The target is a bacterial toxin of the Txe/YoeB family, part of a toxin–antitoxin addiction module. Its site is a stretch of strands and adjoining loops, where a hydrophobic patch lies beside polar and positively charged side chains. The binder is a helical miniprotein of 75 residues. Every structure and binding outcome here is a computed prediction, not a measurement.

Target sequence: MYFSKTALEGLKQLEKLNLINQARDLLELIQKDPFAQPPQYNKLVGNLDGFYSRRINIHHRLIYKVYEEEKKIKVLQL

Starting binder sequence: NPSLSEIEFQALFLDALDAAGISDDEAQRITQRLARESRSPRDFRRAAFRVIRRLARSGNPSVIAKYRSMRRYVQ

Folding the sequences together gives this model.
Amino acid sequence: MYFSKTALEGLKQLEKLNLINQARDLLELIQKDPFAQPPQYNKLVGNLDGFYSRRINIHHRLIYKVYEEEKKIKVLQL
Amino acid sequence: NPSLSEIEFQALFLDALDAAGISDDEAQRITQRLARESRSPRDFRRAAFRVIRRLARSGNPSVIAKYRSMRRYVQ
Repeated sequence: MYFSKTALEGLKQLEKLNLINQARDLLELIQKDPFAQPPQYNKLVGNLDGFYSRRINIHHRLIYKVYEEEKKIKVLQL
Repeated sequence: NPSLSEIEFQALFLDALDAAGISDDEAQRITQRLARESRSPRDFRRAAFRVIRRLARSGNPSVIAKYRSMRRYVQ
């Protein structure tokens, strides 16, 4: 699992907000199965085919891309 | 490069639909329909913005806030 620079900055902010445990739980779920439900996810559209969004809470979303051939996950935003 | 701002826009759109009380399933259907009808990311942003602008007429403060945030991506 890989993190963009923006996602790493987001992790630091989530730690300051005491949301790091919720983010960690979701990241572990995605690592095991990027398409696991529950919880529900949204697929992004158009030129963002292959990108997914899940809620950390009402105000924060985890955005990630799934590279199926390489079995890799890149976290773009938290 | 352009996909980062498009990621931000689509996340705002999903948040705005949620603020308006639209379920995640219906939000997915609306988003996919708009993508099918759009010829470019710009057409998608314009169409999505029109949907939220209409919903903001209800006066819901959360929807209005998202509408304002989305505006910068539509110019």

Each trial mutates the working design, initially this starting binder, and is compared with it.

In the binder's first helix, Ile7 rests on target Leu48, Phe51 and Ile63, and Asp18 forms a salt bridge with target Arg55; in its second, Thr31 meets target Val45. What does I7V+D18Y+T31R do? The variant is predicted to bind far worse. It has no reliable modelled placement, and no single mutation can be blamed.

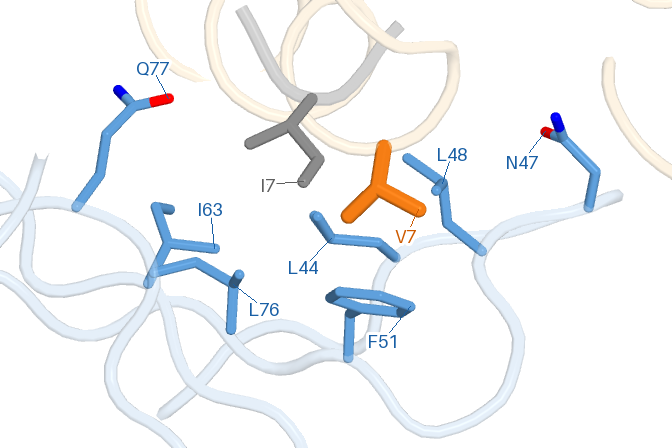
I7V laid onto the earlier pose near target Leu48, Phe51 and Ile63, with the old side chain gray, the new orange and target residues blue. Only one of the repeated predictions is pictured each time, with dashes for its possible hydrogen bonds; the text follows the consensus of the predictions, so the two can differ.

Can S3N matter, when binder Ser3 sits in a loop without a lasting target contact? It is predicted to bind better and joins the working design. Asn3 lies against target Leu48, perhaps extending the cover over the hydrophobic patch.

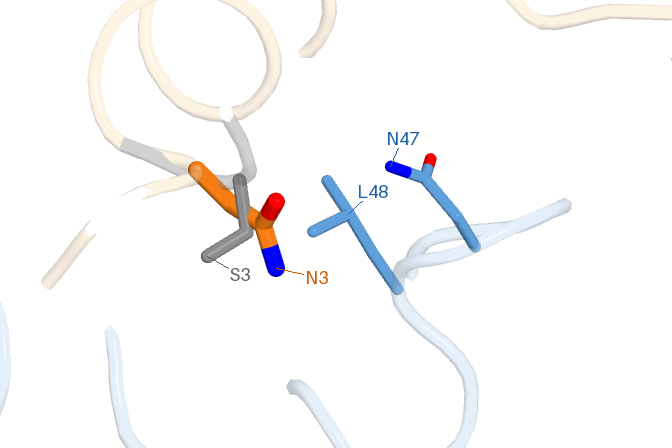
S3N beside target Asn47 and Leu48.

Binder Asp24, in the second helix, leans on target Gln40. How does D24S fare? It is predicted to bind better and is kept. Ser24 retains that contact and adds hydrogen bonds to target Asn42, including one from its backbone. A small polar residue probably lets the helix settle against this loop.

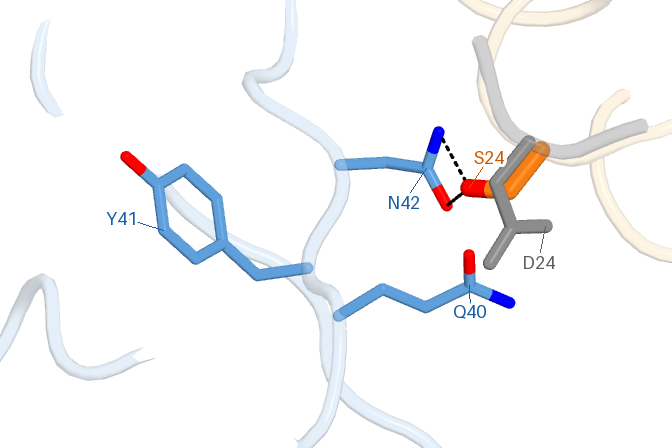
D24S beside target Gln40, Tyr41 and Asn42.

What of A19H, at a first-helix alanine with no regular partner on the target? Predicted binding is worse, so Ala19 stays. The histidine only grazes target Ile58, which does not explain the loss.

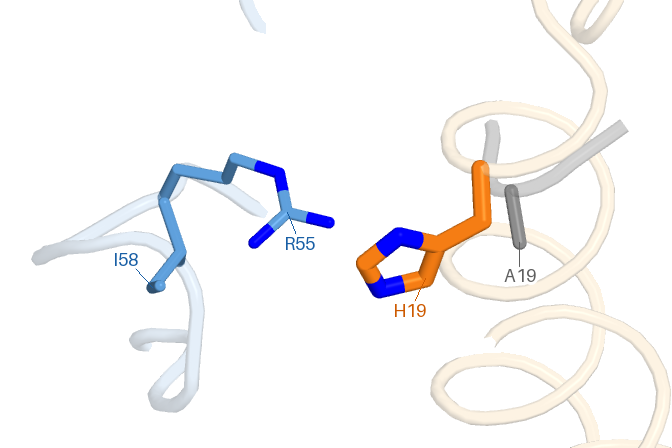
A19H near target Arg55 and Ile58.

Binder Ala16, on the same helix, also lacks a steady contact. Does A16G change anything? It is predicted to bind about as well and is not adopted. Glycine makes no steady contact either, consistent with a position outside the interface.

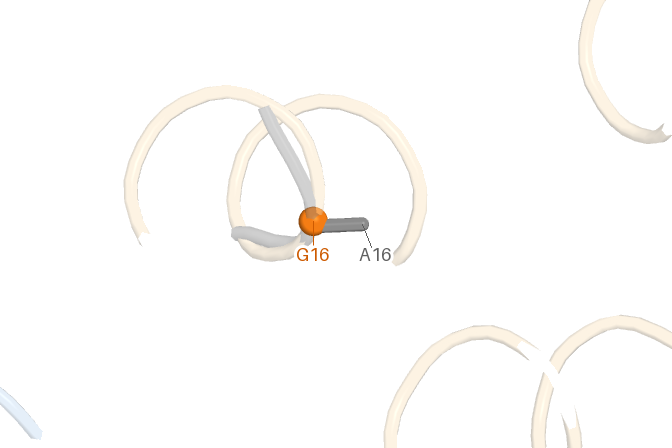
A16G, with no target residue close enough to draw.

In the second helix, binder Gln28 lies against target Lys43 and hydrogen-bonds to its backbone. What follows from Q28T? The variant is predicted to bind worse. Thr28 bonds to target Asn42 instead, suggesting that it cannot reproduce glutamine's reach. Farther off, binder Asn3 and Ile7 lose hydrophobic contacts while Pro2 gains some.

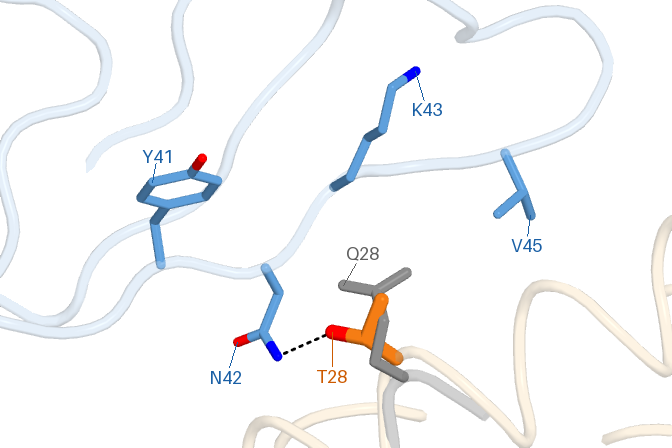
Q28T near target Asn42, Lys43 and Val45.

On the first helix, binder Gln10 touches target Leu44 and Leu48 and bonds to the backbone of Val45, while binder Leu14 meets target Asn42 and Arg61. What if both change along with Thr31, the binder's neighbor to Val45, in Q10L+L14H+T31Y? This is predicted to bind far worse, and no dependable arrangement emerges. A lost hydrogen bond or added bulk could contribute, but the effects cannot be separated.

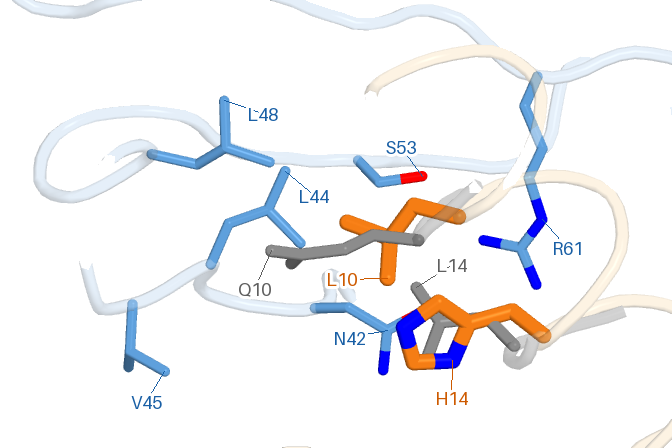
Q10L and L14H among target Asn42, Leu44, Val45, Leu48 and Arg61.

At the binder's tip, Asn1 touches target Leu76. How does N1S compare? Predicted binding is about the same, and Asn1 stays. Serine gives up the contact, which therefore seems to matter little.

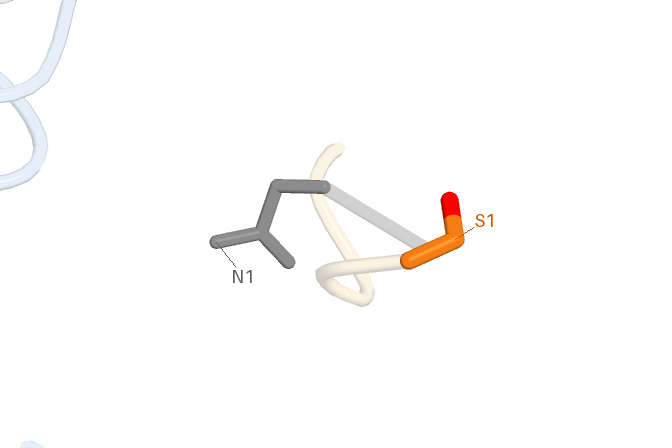
N1S, with the old binder laid onto the new pose and no target residue near enough to draw.

Suppose L14D puts a charge where the binder's leucine meets target Asn42 and Arg61: what then? It is predicted to bind worse, despite a hydrogen bond to Asn42 and a salt bridge with Arg61. Binder Ile7, Gln10 and Ser24 all lose contacts. The new polar bonds may not repay the cost of stripping water from a carboxylate and giving up leucine's fit.

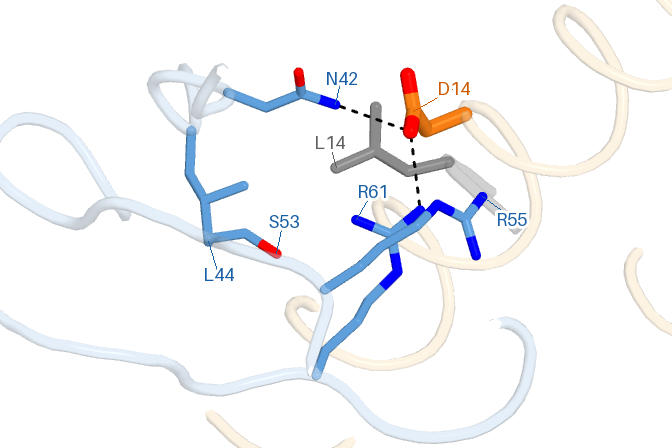
L14D near target Asn42, Arg55 and Arg61.

Binder Asp18 pairs with target Arg55. What does D18W bring? The variant is predicted to bind worse. Trp18 lies on target Gln40 and the binder shifts, gaining some contacts but loosening its hold on target Leu48 and Arg61. Losing the acid plausibly removes an anchor.

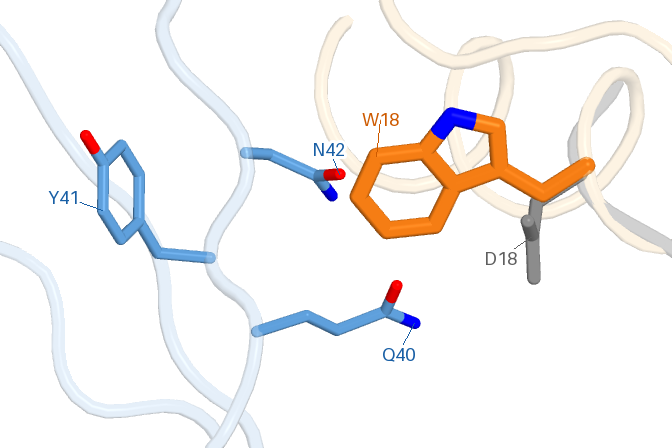
D18W near target Gln40, Tyr41 and Asn42, with the old binder laid onto the new pose.

In the third helix, binder Pro41 rests against target Asn47. What happens with P41H? It is predicted to bind far worse. Histidine keeps the contact and adds a hydrogen bond to Asn47, so the contacts offer no explanation. Proline's rigid backbone may help shape the start of this helix.

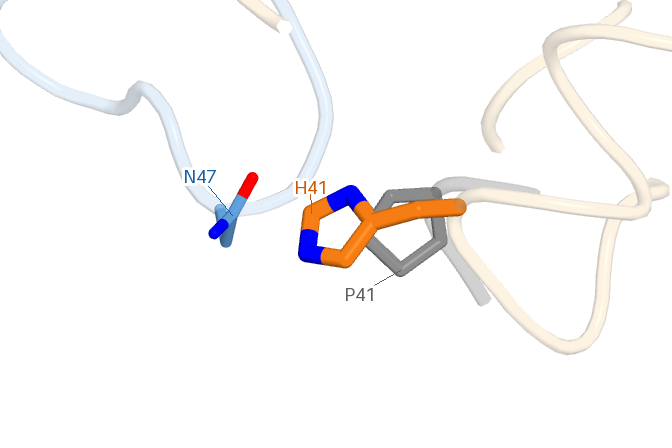
P41H beside target Asn47.

How does Q28F fare, placing a ring where the binder's glutamine bonds to the backbone of target Lys43? It is predicted to bind far worse. Phe28 touches target Lys43 and Val45, but its ring cannot make that bond. Binder Ser24 also loses a bond to target Asn42, and binder Phe44 leaves Val45. Nonpolar contact seems a poor substitute for this polar network.

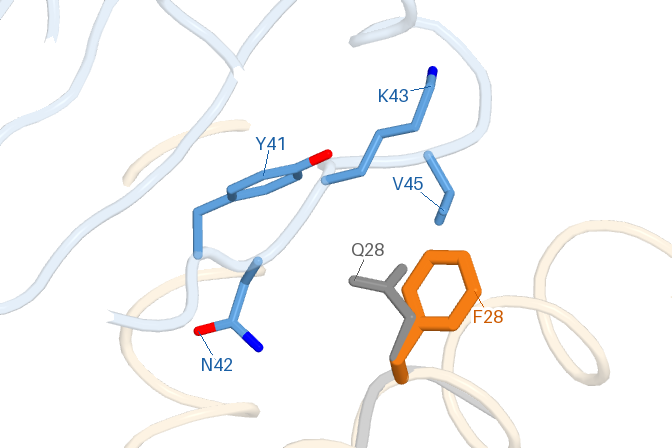
Q28F near target Asn42, Lys43 and Val45.

Binder Asp15, in the first helix, forms salt bridges with target Arg55 and Arg61; binder Ala19 has no steady partner, and Thr31 touches target Val45. What does D15S+A19H+T31S do? It is predicted to bind better, and all three mutations enter the working design. Ser15 only brushes Arg61, Ser31 stays on Val45, and His19 lies against target Ile58 and bonds to its backbone. Binder Asp18 now pairs with Arg61 and rests on Arg55, while binder Ala11 reaches target Ile63. Since A19H alone is unfavorable, its effect appears to depend on its companions, though none can take sole credit.

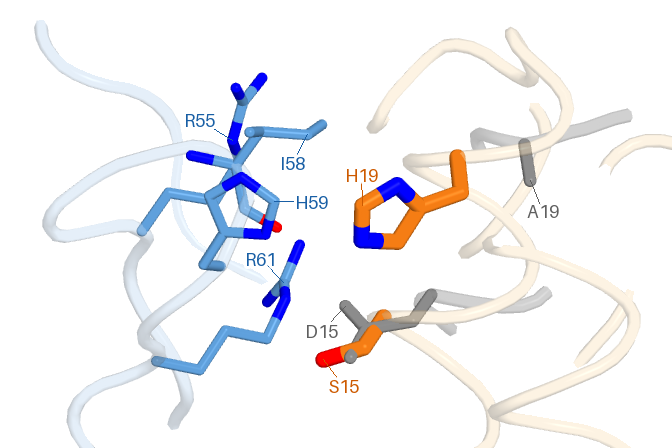
D15S and A19H near target Arg55, Ile58, His59 and Arg61.

And L14V, which sets a smaller hydrophobic residue where leucine meets target Asn42 and Arg61? It is predicted to bind far worse, with no trustworthy placement on the target. Valine is shorter and less suited to helices; together with L14D, this suggests that leucine's particular shape matters.

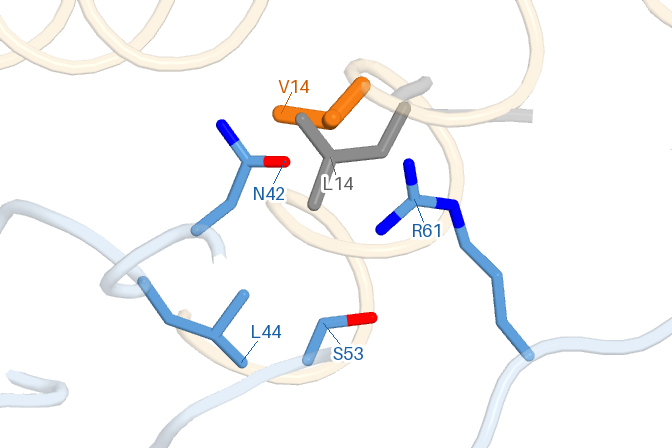
L14V laid onto the earlier pose near target Asn42, Leu44, Ser53 and Arg61.

Along the binder's second helix, Asp25 skims target Gln40, Gln28 bonds to target Asn42 and Lys43, and Gln32 skims target Val45. What comes of D25L+Q28R+Q32H? The variant is predicted to bind far worse. Leu25 and His32 remain marginal, Arg28 merely brushes Asn42, and binder Ser24 loses a bond to it. Losing Gln28 is a plausible cause, given the single mutations there, but this trial does not isolate it.

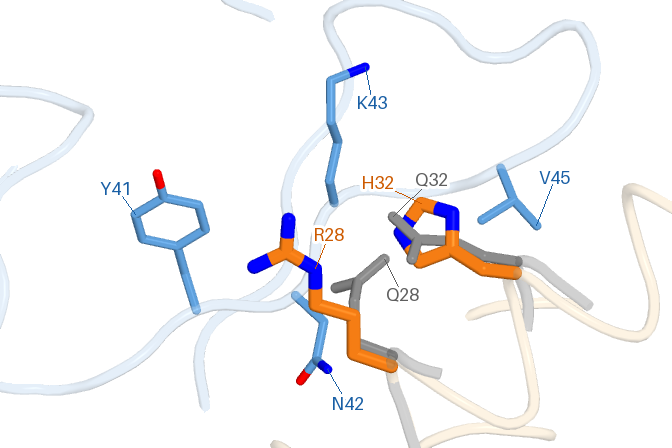
Q28R and Q32H near target Asn42, Lys43 and Val45.

What about D25E, which lengthens the binder acid that skims target Gln40? It is predicted to bind about as well and is not kept. Glu25 lies against Gln40 and hydrogen-bonds to it, but binder Ser24 loses a bond to target Asn42, so the changes may cancel.

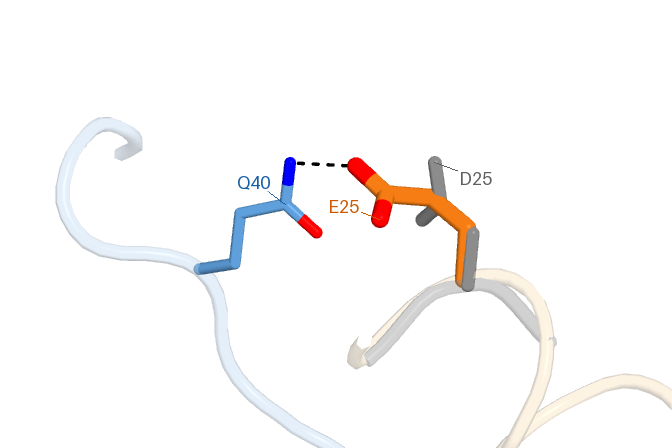
D25E beside target Gln40.

Binder Gln10 sits against target Leu44 and Leu48 and bonds to the backbone of Val45. How does Q10Y do? It is predicted to bind far worse, although tyrosine makes the same contacts. Binder Asn3 and Ile7 leave Leu48, and Ile7 trades target Phe51 for Leu76 as binder Pro2 moves onto the patch. The larger ring may disturb how the first helix sits.

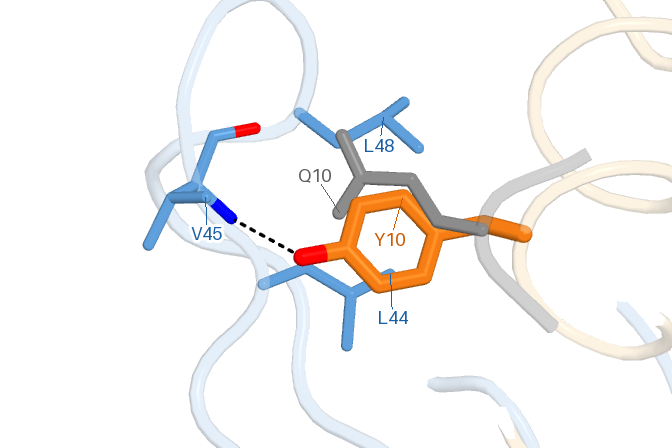
Q10Y among target Leu44, Val45 and Leu48.

Binder Asp18 now touches target Arg55 and Ile58 and pairs with Arg61. What is the effect of D18S? The variant is predicted to bind far worse. Serine scarcely reaches Ile58 and Arg61, and the salt bridge is gone. As with tryptophan, the missing negative charge is the likely reason.

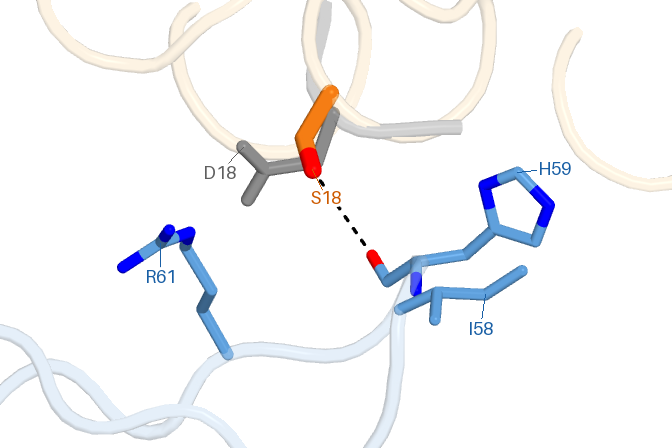
D18S near target Ile58, His59 and Arg61, with the old binder laid onto the new pose.

What does I7V do alone, trimming the binder side chain that rests on target Leu48, Phe51 and Ile63? Predicted binding is about the same, and Ile7 stays. Valine keeps those contacts and adds target Leu44. This points toward D18Y or T31R as the trouble in the first trial, although the working design has since changed.

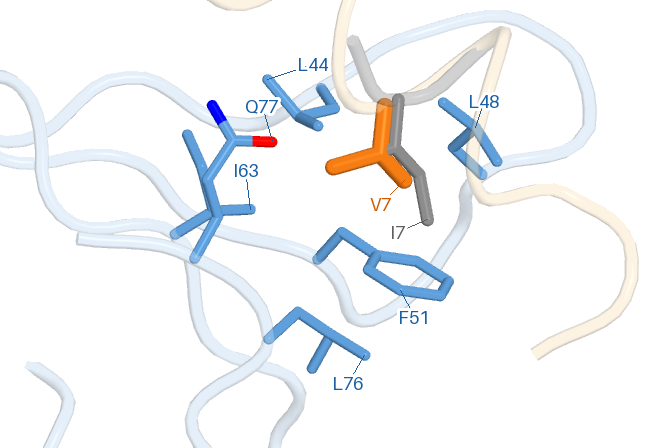
I7V among target Leu44, Leu48, Phe51 and Ile63.

The best design overall carries S3N+D15S+A19H+D24S+T31S. It is predicted to bind far better than the start, with a confidently modelled interface.

Final binder sequence: NPNLSEIEFQALFLSALDHAGISSDEAQRISQRLARESRSPRDFRRAAFRVIRRLARSGNPSVIAKYRSMRRYVQ

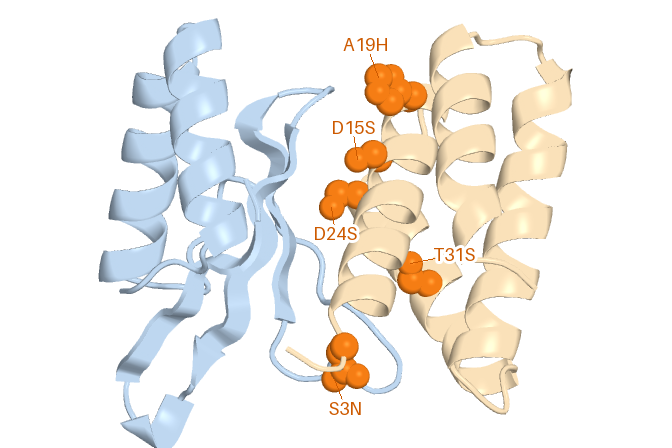
The final complex, with the target pale blue, the binder pale orange and side chains that differ from the start as orange spheres.

So what does this target want from a binder? The predictions favor covering its hydrophobic patch around Leu48, Phe51 and Ile63 with isoleucine or valine at binder position 7, flanked by Asn3 and Ala11. Along the binder's first helix they favor Gln10, slender and able to bond to the target backbone, Leu14 against target Asn42 and Arg61, and an acidic Asp18 beside the target's arginines. Binder His19 is favored at target Ile58 in the company of binder Ser15 and Ser31.

On the second helix, they favor a small polar Ser24 and a longer Gln28 that hydrogen-bond to the target's Asn42–Lys43 loop, while binder Ser31, Ala35 and third-helix Phe44 surround target Val45. They disfavor aromatic rings at binder positions 10, 18 and 28, shortening or charging Leu14, removing the acid at 18, and replacing Pro41 with histidine. An added contact is no guarantee of better predicted binding, especially when it unsettles those already in place.